The target is the bacterial general secretion pathway protein GspF.

Target sequence: MSLRRARSVDEYVEWVRQAVFEVDDLRDCLEYESEDLATFPAFLDPLEAGIKAIYTAMKDGSYAFGREDLPFMDLAGKYAEEIPFHTLLKQINETHRRGIDVGGDDA

Starting nanobody sequence: EVQLVESGGGVVQPGGSLRLSCVASRIDIGNDEMAWYRQTPGNQRDWLATIIDKSAIIYADSVKGRFTVSRDNAKNTVYLQMNSLRPEDTALYYCRDDSDGYWGQGTLVTVSS

All structures and binding effects described here were predicted by computation, and none was measured.

The first variant was D53N, in the binder's CDR2, where D53 sat close to the like charge of target D74. Set against the target, it gave a predicted gain in affinity. N53 formed a hydrogen bond to D74, so a neutral amide of similar size probably turned a repulsion into an attraction. D53N was carried forward.

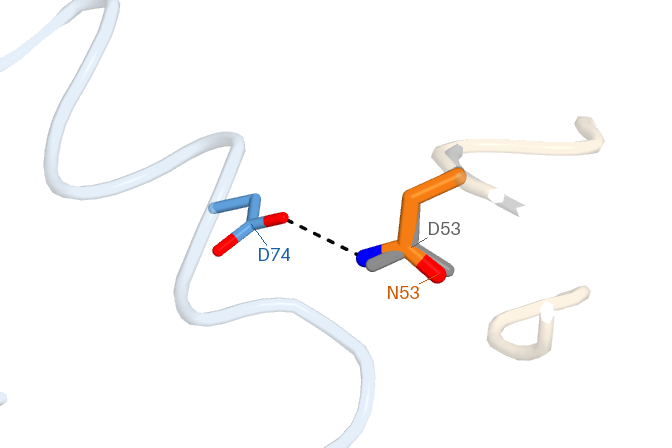
D53N beside target D74, with the old side chain in gray, the new one in orange and the target in blue. In every panel, a dashed line is a polar contact in that particular model; a bond that most other predictions lack is treated as absent in the text.

E33L/I52L/A56S changed CDR1 and CDR2. Binder E33 had touched target L75, with a salt bridge to K78 and a hydrogen bond to Y79, while I52 lay against target L75 and A56 against target P71. Were the binder to take on these substitutions, the predicted result would be a large loss of binding. L33 met target A42, L75 and Y79, L52 moved to target D74 and K78, and S56 hydrogen-bonded to D74. Binder I58, however, lost target A49 and G50. The new contacts apparently did not repay those given up in this setting, and the variant was dropped.

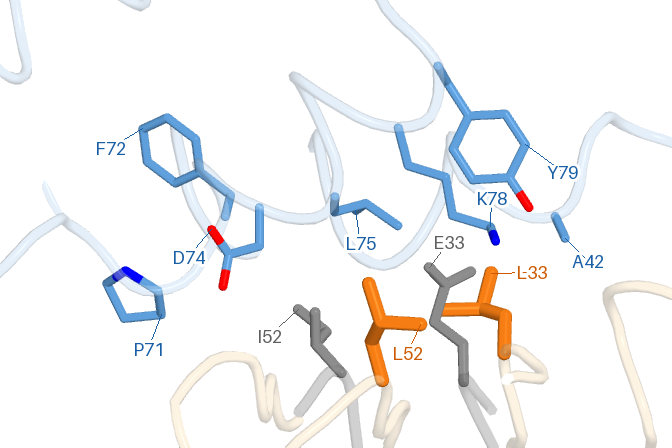
E33L and I52L with target A42, D74, L75, K78 and Y79.

T50F/I52L altered two CDR2 residues, T50 resting on target P46 and I52 on target L75. With the pair introduced, binding was predicted to weaken sharply. The binder could not be placed reliably, so there were no new contacts to read. A phenyl ring may have been too bulky beside P46, though its effect was not separated from that of I52L.

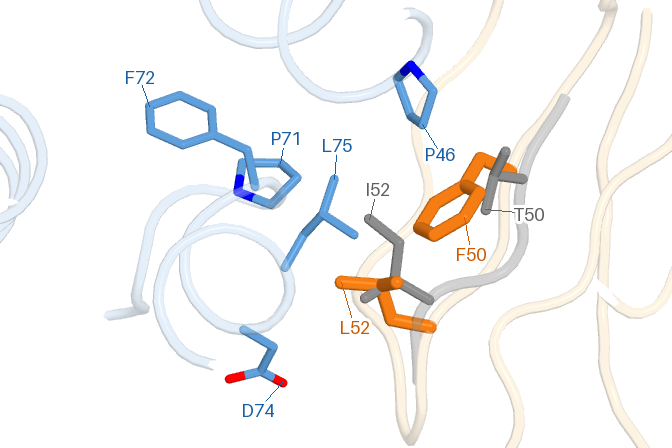
T50F and I52L with target P46, P71, F72, D74 and L75.

I52M/D98L replaced binder I52, against target L75, and D98 in CDR3, against target A42. This variant showed a loss in computed affinity. Both new residues kept those partners, and L98 added a backbone hydrogen bond to target Y79. Elsewhere, binder D32 gained a salt bridge to target K78 and binder K54 reached target D74, but N53 lost its hydrogen bond and E33 left target L75 and neared the negative charge of D74. Poorer pairing around D74 may have outweighed the gains. The best design so far still carried only D53N.

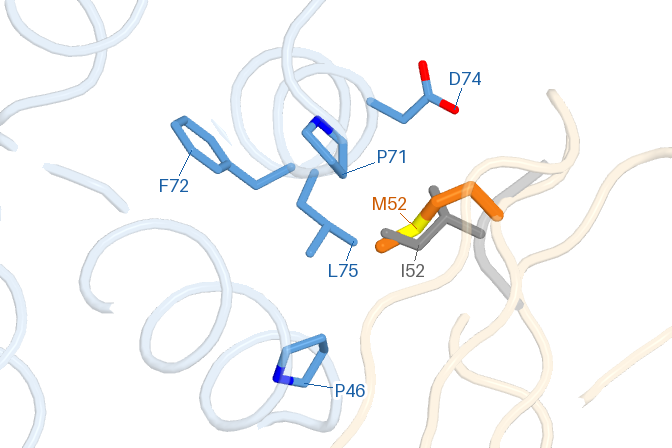
I52M with target P46, P71, F72, D74 and L75.

D98E lengthened the binder's acidic side chain next to target A42 by one methylene. Were the binder to adopt it, the expected result would be a large loss of binding. No dependable binding arrangement emerged. Since the charge was unchanged, the length or shape of aspartate probably mattered.

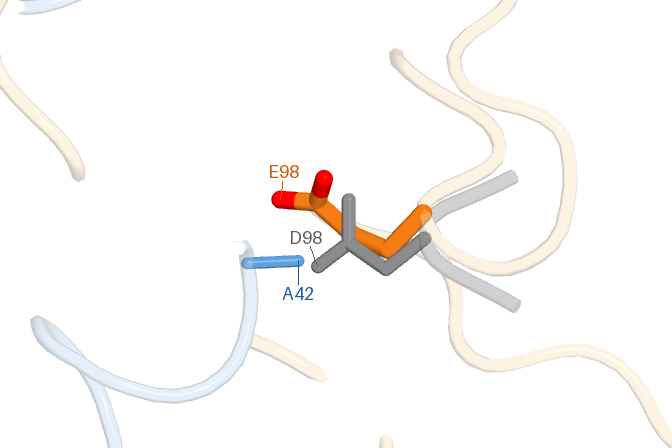
D98E beside target A42.

S55R/I58F changed binder S55, which had no lasting contact, and I58, which lay across target P46, A49, G50, P71 and F72. With both introduced into CDR2, binding was predicted to improve. R55 lay against target E68 and formed a salt bridge with it. F58 kept the isoleucine's partners except A49 and extended to target L75. Binder E33 shifted its packing from target L75 to Y79, and A56 eased away from target P71. An aromatic ring plausibly suited this nonpolar patch, and arginine its acidic border, but their contributions were not separated. Both were kept.

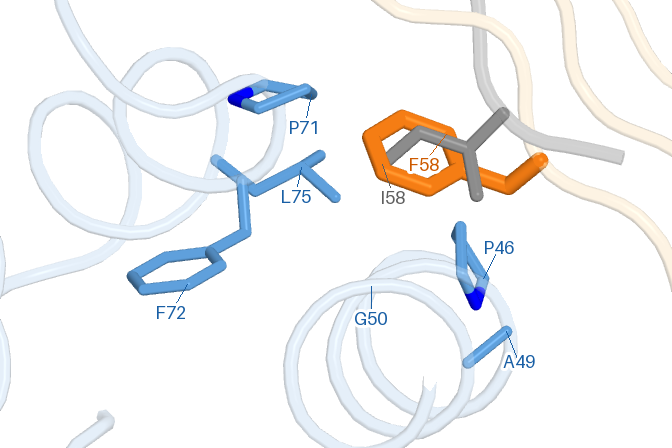
I58F with target P46, A49, G50, P71, F72 and L75.

N53F/F58Y replaced the binder's amide bonded to target D74 and added a hydroxyl to the ring covering target P46, G50, P71, F72 and L75. Modelled against the target, the variant lost much affinity and had no trustworthy placement. Phenylalanine could not have kept the side-chain hydrogen bond, and the hydroxyl may have been costly to bury; either could have been responsible.

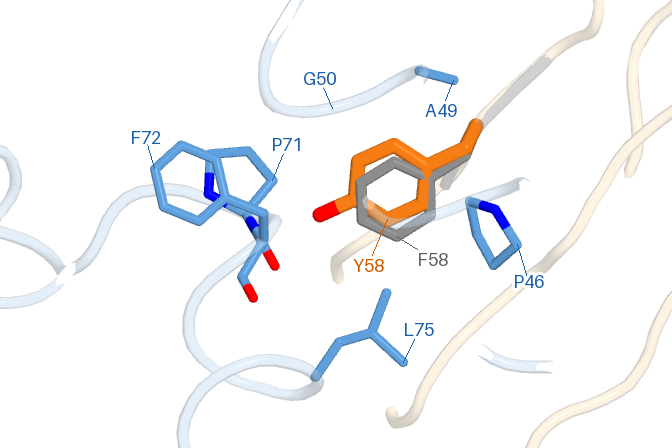
F58Y, laid onto the earlier design's pose, with target P46, G50, P71, F72 and L75.

R55G/F58P/R96I affected binder R55, paired with target E68, F58, on the nonpolar patch, and R96, which only grazed target A42. Were these changes made, the predicted result would be far weaker binding. The position of the binder was uncertain. Removing the charge at 55 and the aromatic ring at 58 likely cost contacts, and proline may also have distorted the backbone.

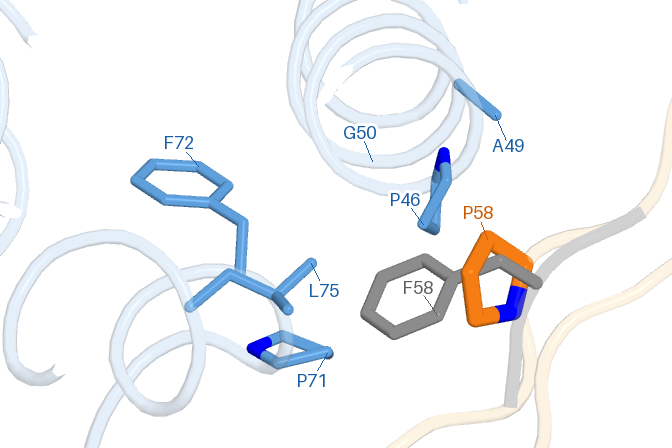
F58P, laid onto the earlier design's pose, with target P46, G50, P71, F72 and L75.

D98E was tried again, now alongside R55 and F58, with binder D98 still against target A42. Once it was introduced, binding was expected to weaken greatly. E98 still touched A42, but the binder shifted on the target, suggesting that the longer side chain did not fit the existing arrangement. The best design so far remained D53N/S55R/I58F.

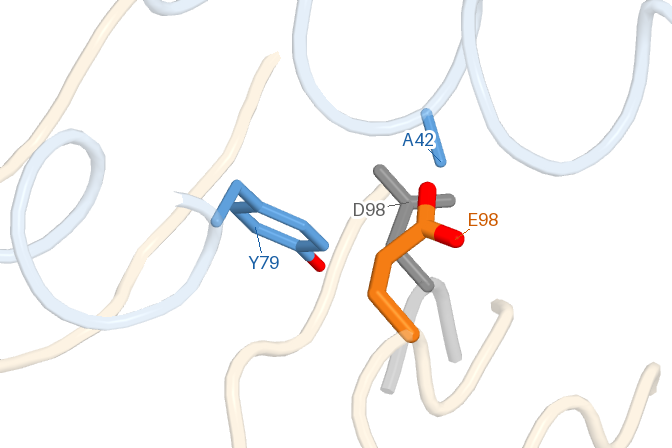
D98E with target A42 and Y79.

E33L/I52L/A56S was also repeated on this background. Binder E33 had a salt bridge to target K78 and both packed against and hydrogen-bonded to Y79; I52 touched target L75, and A56 only brushed target P71 and D74. Assessed against the target, the variant gave a predicted gain in affinity. L33 settled among target A42, F43, L75 and Y79, L52 spanned target D74, L75 and K78, and S56 hydrogen-bonded to the backbone of target P71. Binder R55 traded its salt bridge to target E68 for one to D74, and R96 gained a hydrogen bond to the backbone of target F40.

The same substitutions had fared badly before S55R/I58F, so their value depended on their neighbours. Perhaps F58 helped both leucines close into a hydrophobic cluster around target L75, repaying the lost salt bridge to K78. All three were carried forward.

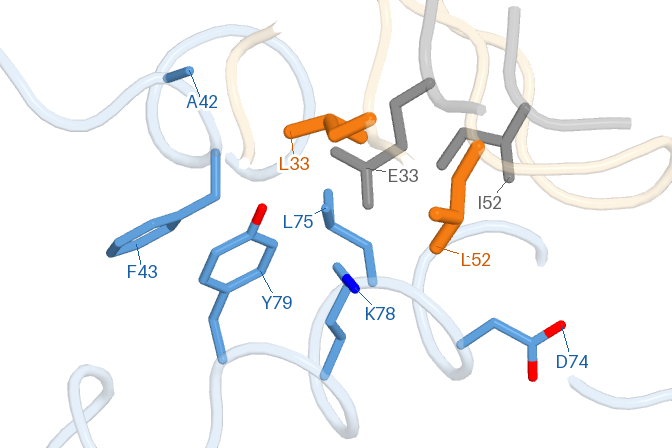
E33L and I52L with target A42, F43, D74, L75, K78 and Y79.

F58L/Y59H/R96G changed binder F58 on the nonpolar patch, Y59 at the fringe of target A49, and R96, which touched target A42 and bonded to the F40 backbone. Were the binder to take these on, the computed result would be a large loss of binding. L58 retained only target P46 and P71, H59 stayed marginal, G96 made no lasting contact, and binder L52 lost target L75. Thinner hydrophobic packing and the missing hydrogen bond probably both contributed.

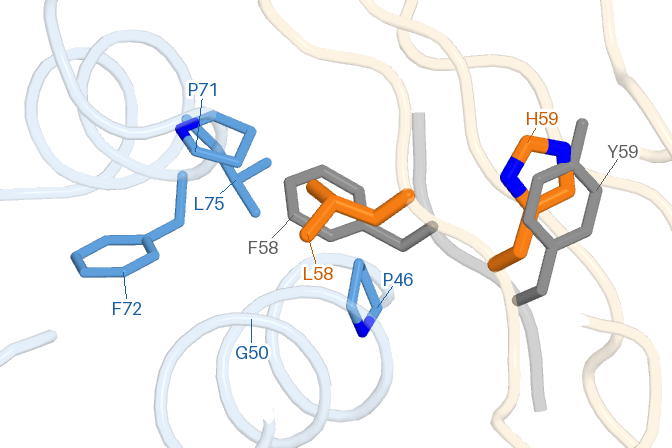
F58L and Y59H with target P46, G50, P71, F72 and L75.

S56F replaced the binder serine that hydrogen-bonded to the backbone of target P71. With it introduced, binding was predicted to weaken severely, and no reliable complex was obtained. Phenylalanine has no hydroxyl to offer and probably needed more room than was available so near the target's backbone.

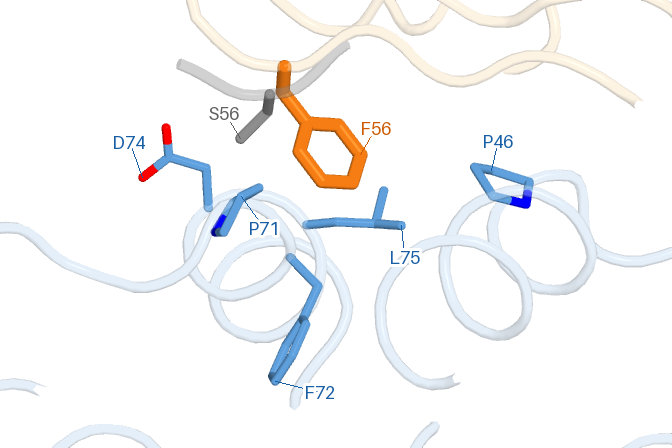
S56F with target P46, P71, F72, D74 and L75.

N53K/D98E altered binder N53, bonded to target D74, and D98, against target A42. The variant showed a steep fall in predicted affinity and could not be positioned with confidence. Lysine might in principle pair with D74, but D98E had already been damaging alone, so the result said little about K53.

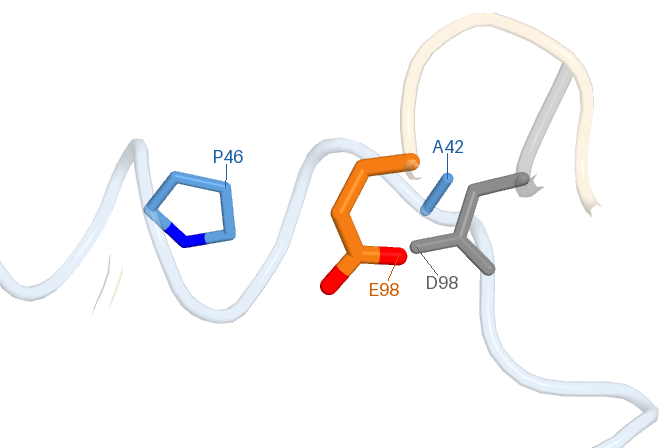
D98E with target A42 and P46.

N31Q/L33W/R55H changed binder N31, which skimmed target K78, L33, among target A42, F43, L75 and Y79, and R55, by then salt-bridged to target D69 and D74. Were all three adopted, the expected result would be much poorer binding. The model gave no clear placement. Tryptophan may have overfilled the leucine's site, and histidine, shorter and mostly neutral, would be a poor stand-in for arginine.

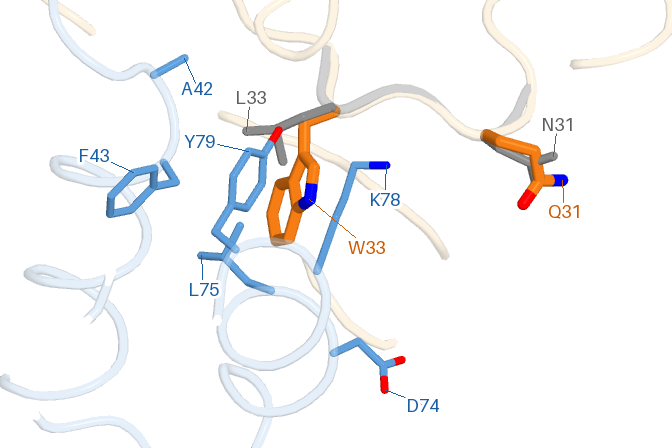
L33W and N31Q, laid onto the earlier design's pose, with target A42, F43, L75, K78 and Y79.

D98F put an aromatic ring in place of the binder aspartate touching target A42. On its introduction, modelled binding weakened greatly. F98 still met A42, but binder L33 lost target F43, L52 lost target L75, and R96 lost its bond to target F40. As with glutamate, a larger residue here seemed to unsettle the wider interface.

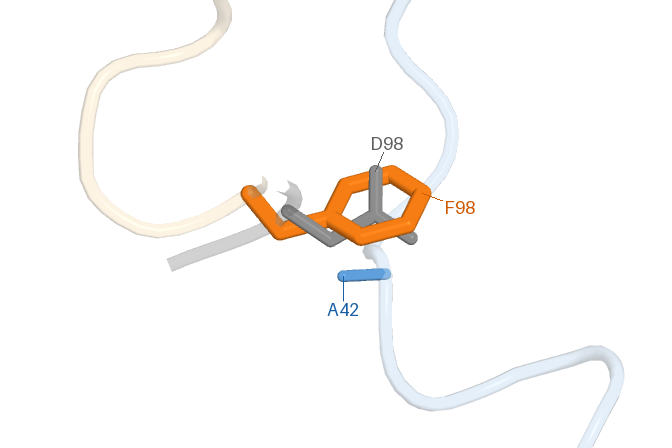
D98F beside target A42.

L33N/Y59G replaced binder L33, in its hydrophobic site by target F43 and L75, and Y59, in light contact with target A49. Evaluated against the target, the variant had far lower predicted affinity and no well-defined binding position. A polar amide likely suited the site poorly, although losing the tyrosine could also have affected the nanobody's own structure.

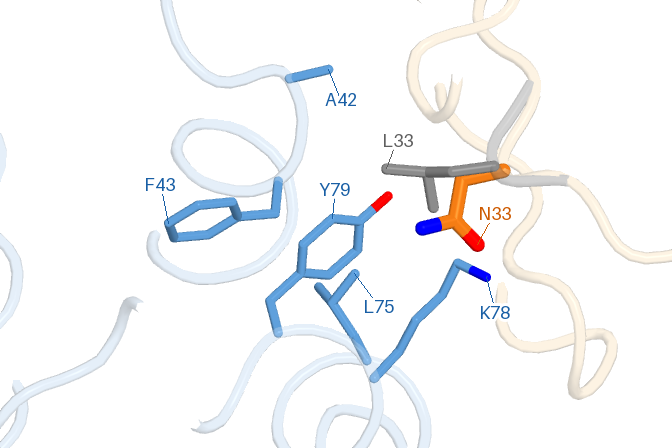
L33N, laid onto the earlier design's pose, with target A42, F43, L75, K78 and Y79.

T50R/S99R placed arginines at binder T50, against target P46, and S99, which had no consistent partner. Were the binder to carry both, the predicted result would be a large loss of binding. No contacts could be assigned with confidence. As with phenylalanine earlier, crowding at position 50 was a plausible cause, but neither substitution was tested alone.

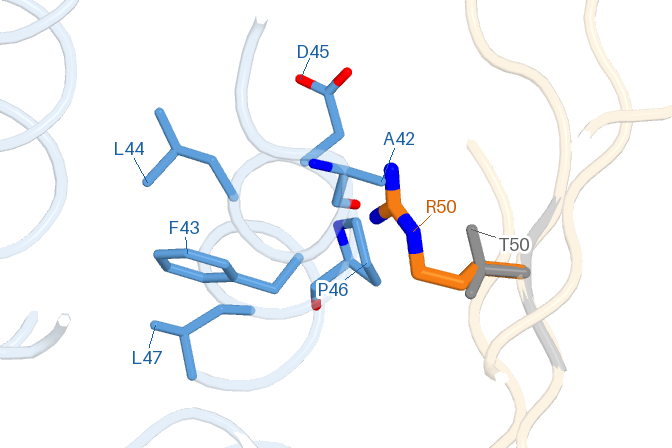
T50R, laid onto the earlier design's pose, with target A42, F43, D45 and P46.

T50I/S56N/F58I changed binder T50 on target P46, S56 at the target P71 backbone, and F58 on the nonpolar patch. With these introduced, binding was expected to weaken markedly. The binder's placement was unresolved, so contacts could not explain the loss; giving up the small serine and the aromatic ring together may have contributed.

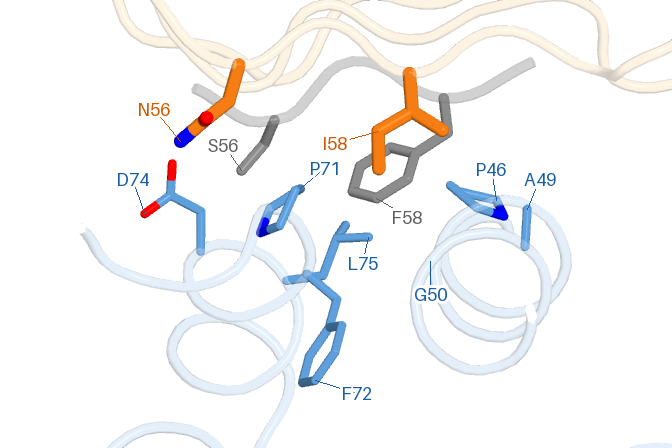
F58I and S56N with target P46, G50, P71, F72, D74 and L75.

S56Y exchanged the binder serine bonded to the target P71 backbone for a larger hydroxyl-bearing residue. Against the target, this variant gave a large loss in computed affinity, with no credible binding geometry. Together with S56F, it suggested that a hydroxyl helped here only on a short side chain.

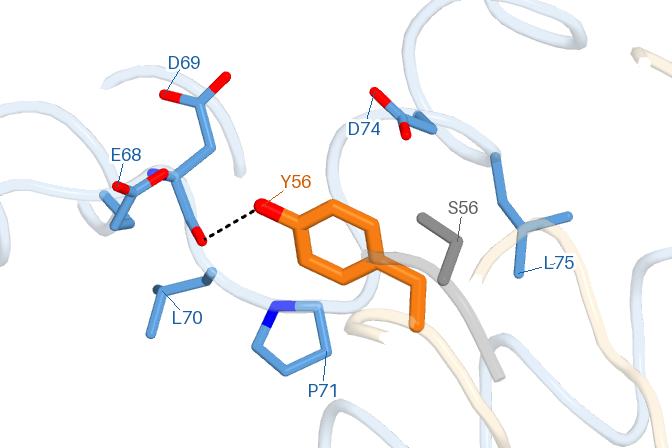
S56Y with target E68, D69, P71, D74 and L75.

The best design overall was E33L/I52L/D53N/S55R/A56S/I58F. It was predicted to bind far better than the starting nanobody, and its interface was modelled with confidence.

Final sequence: EVQLVESGGGVVQPGGSLRLSCVASRIDIGNDLMAWYRQTPGNQRDWLATILNKRSIFYADSVKGRFTVSRDNAKNTVYLQMNSLRPEDTALYYCRDDSDGYWGQGTLVTVSS

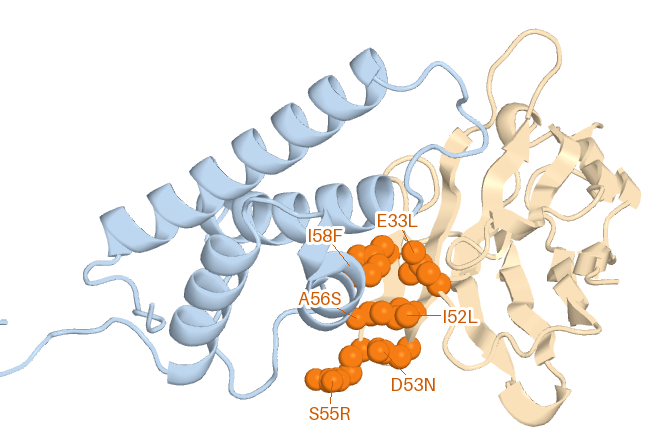
The whole final complex, with the target in pale blue, the binder in pale orange and side chains that differ from the start as orange spheres.

The predictions favored a binder that covered the target's nonpolar surface around L75: leucine at 33 against target A42, F43 and Y79, leucine at 52 beside target D74 and K78, and phenylalanine at 58 over target P46, G50, P71 and F72. At the acidic edge they favored a neutral hydrogen-bond donor at 53 for target D74, arginine at 55 for target D69 and D74, and a small serine at 56 for the target P71 backbone. Only D53N was isolated as a gain, and E33L/I52L/A56S helped only once S55R/I58F was present.

Retained binder residues completed the predicted interface: W47 on target D45, P46 and A49, T50 on P46, R96 at the target F40 backbone, and the short D98 on target A42. The predictions most directly disfavored a negative charge at 53, aromatic residues at 56 and larger residues at 98. On the weaker evidence of combined substitutions, they also argued against bulk at 50, tryptophan or asparagine at 33, and giving up R55, F58 or R96.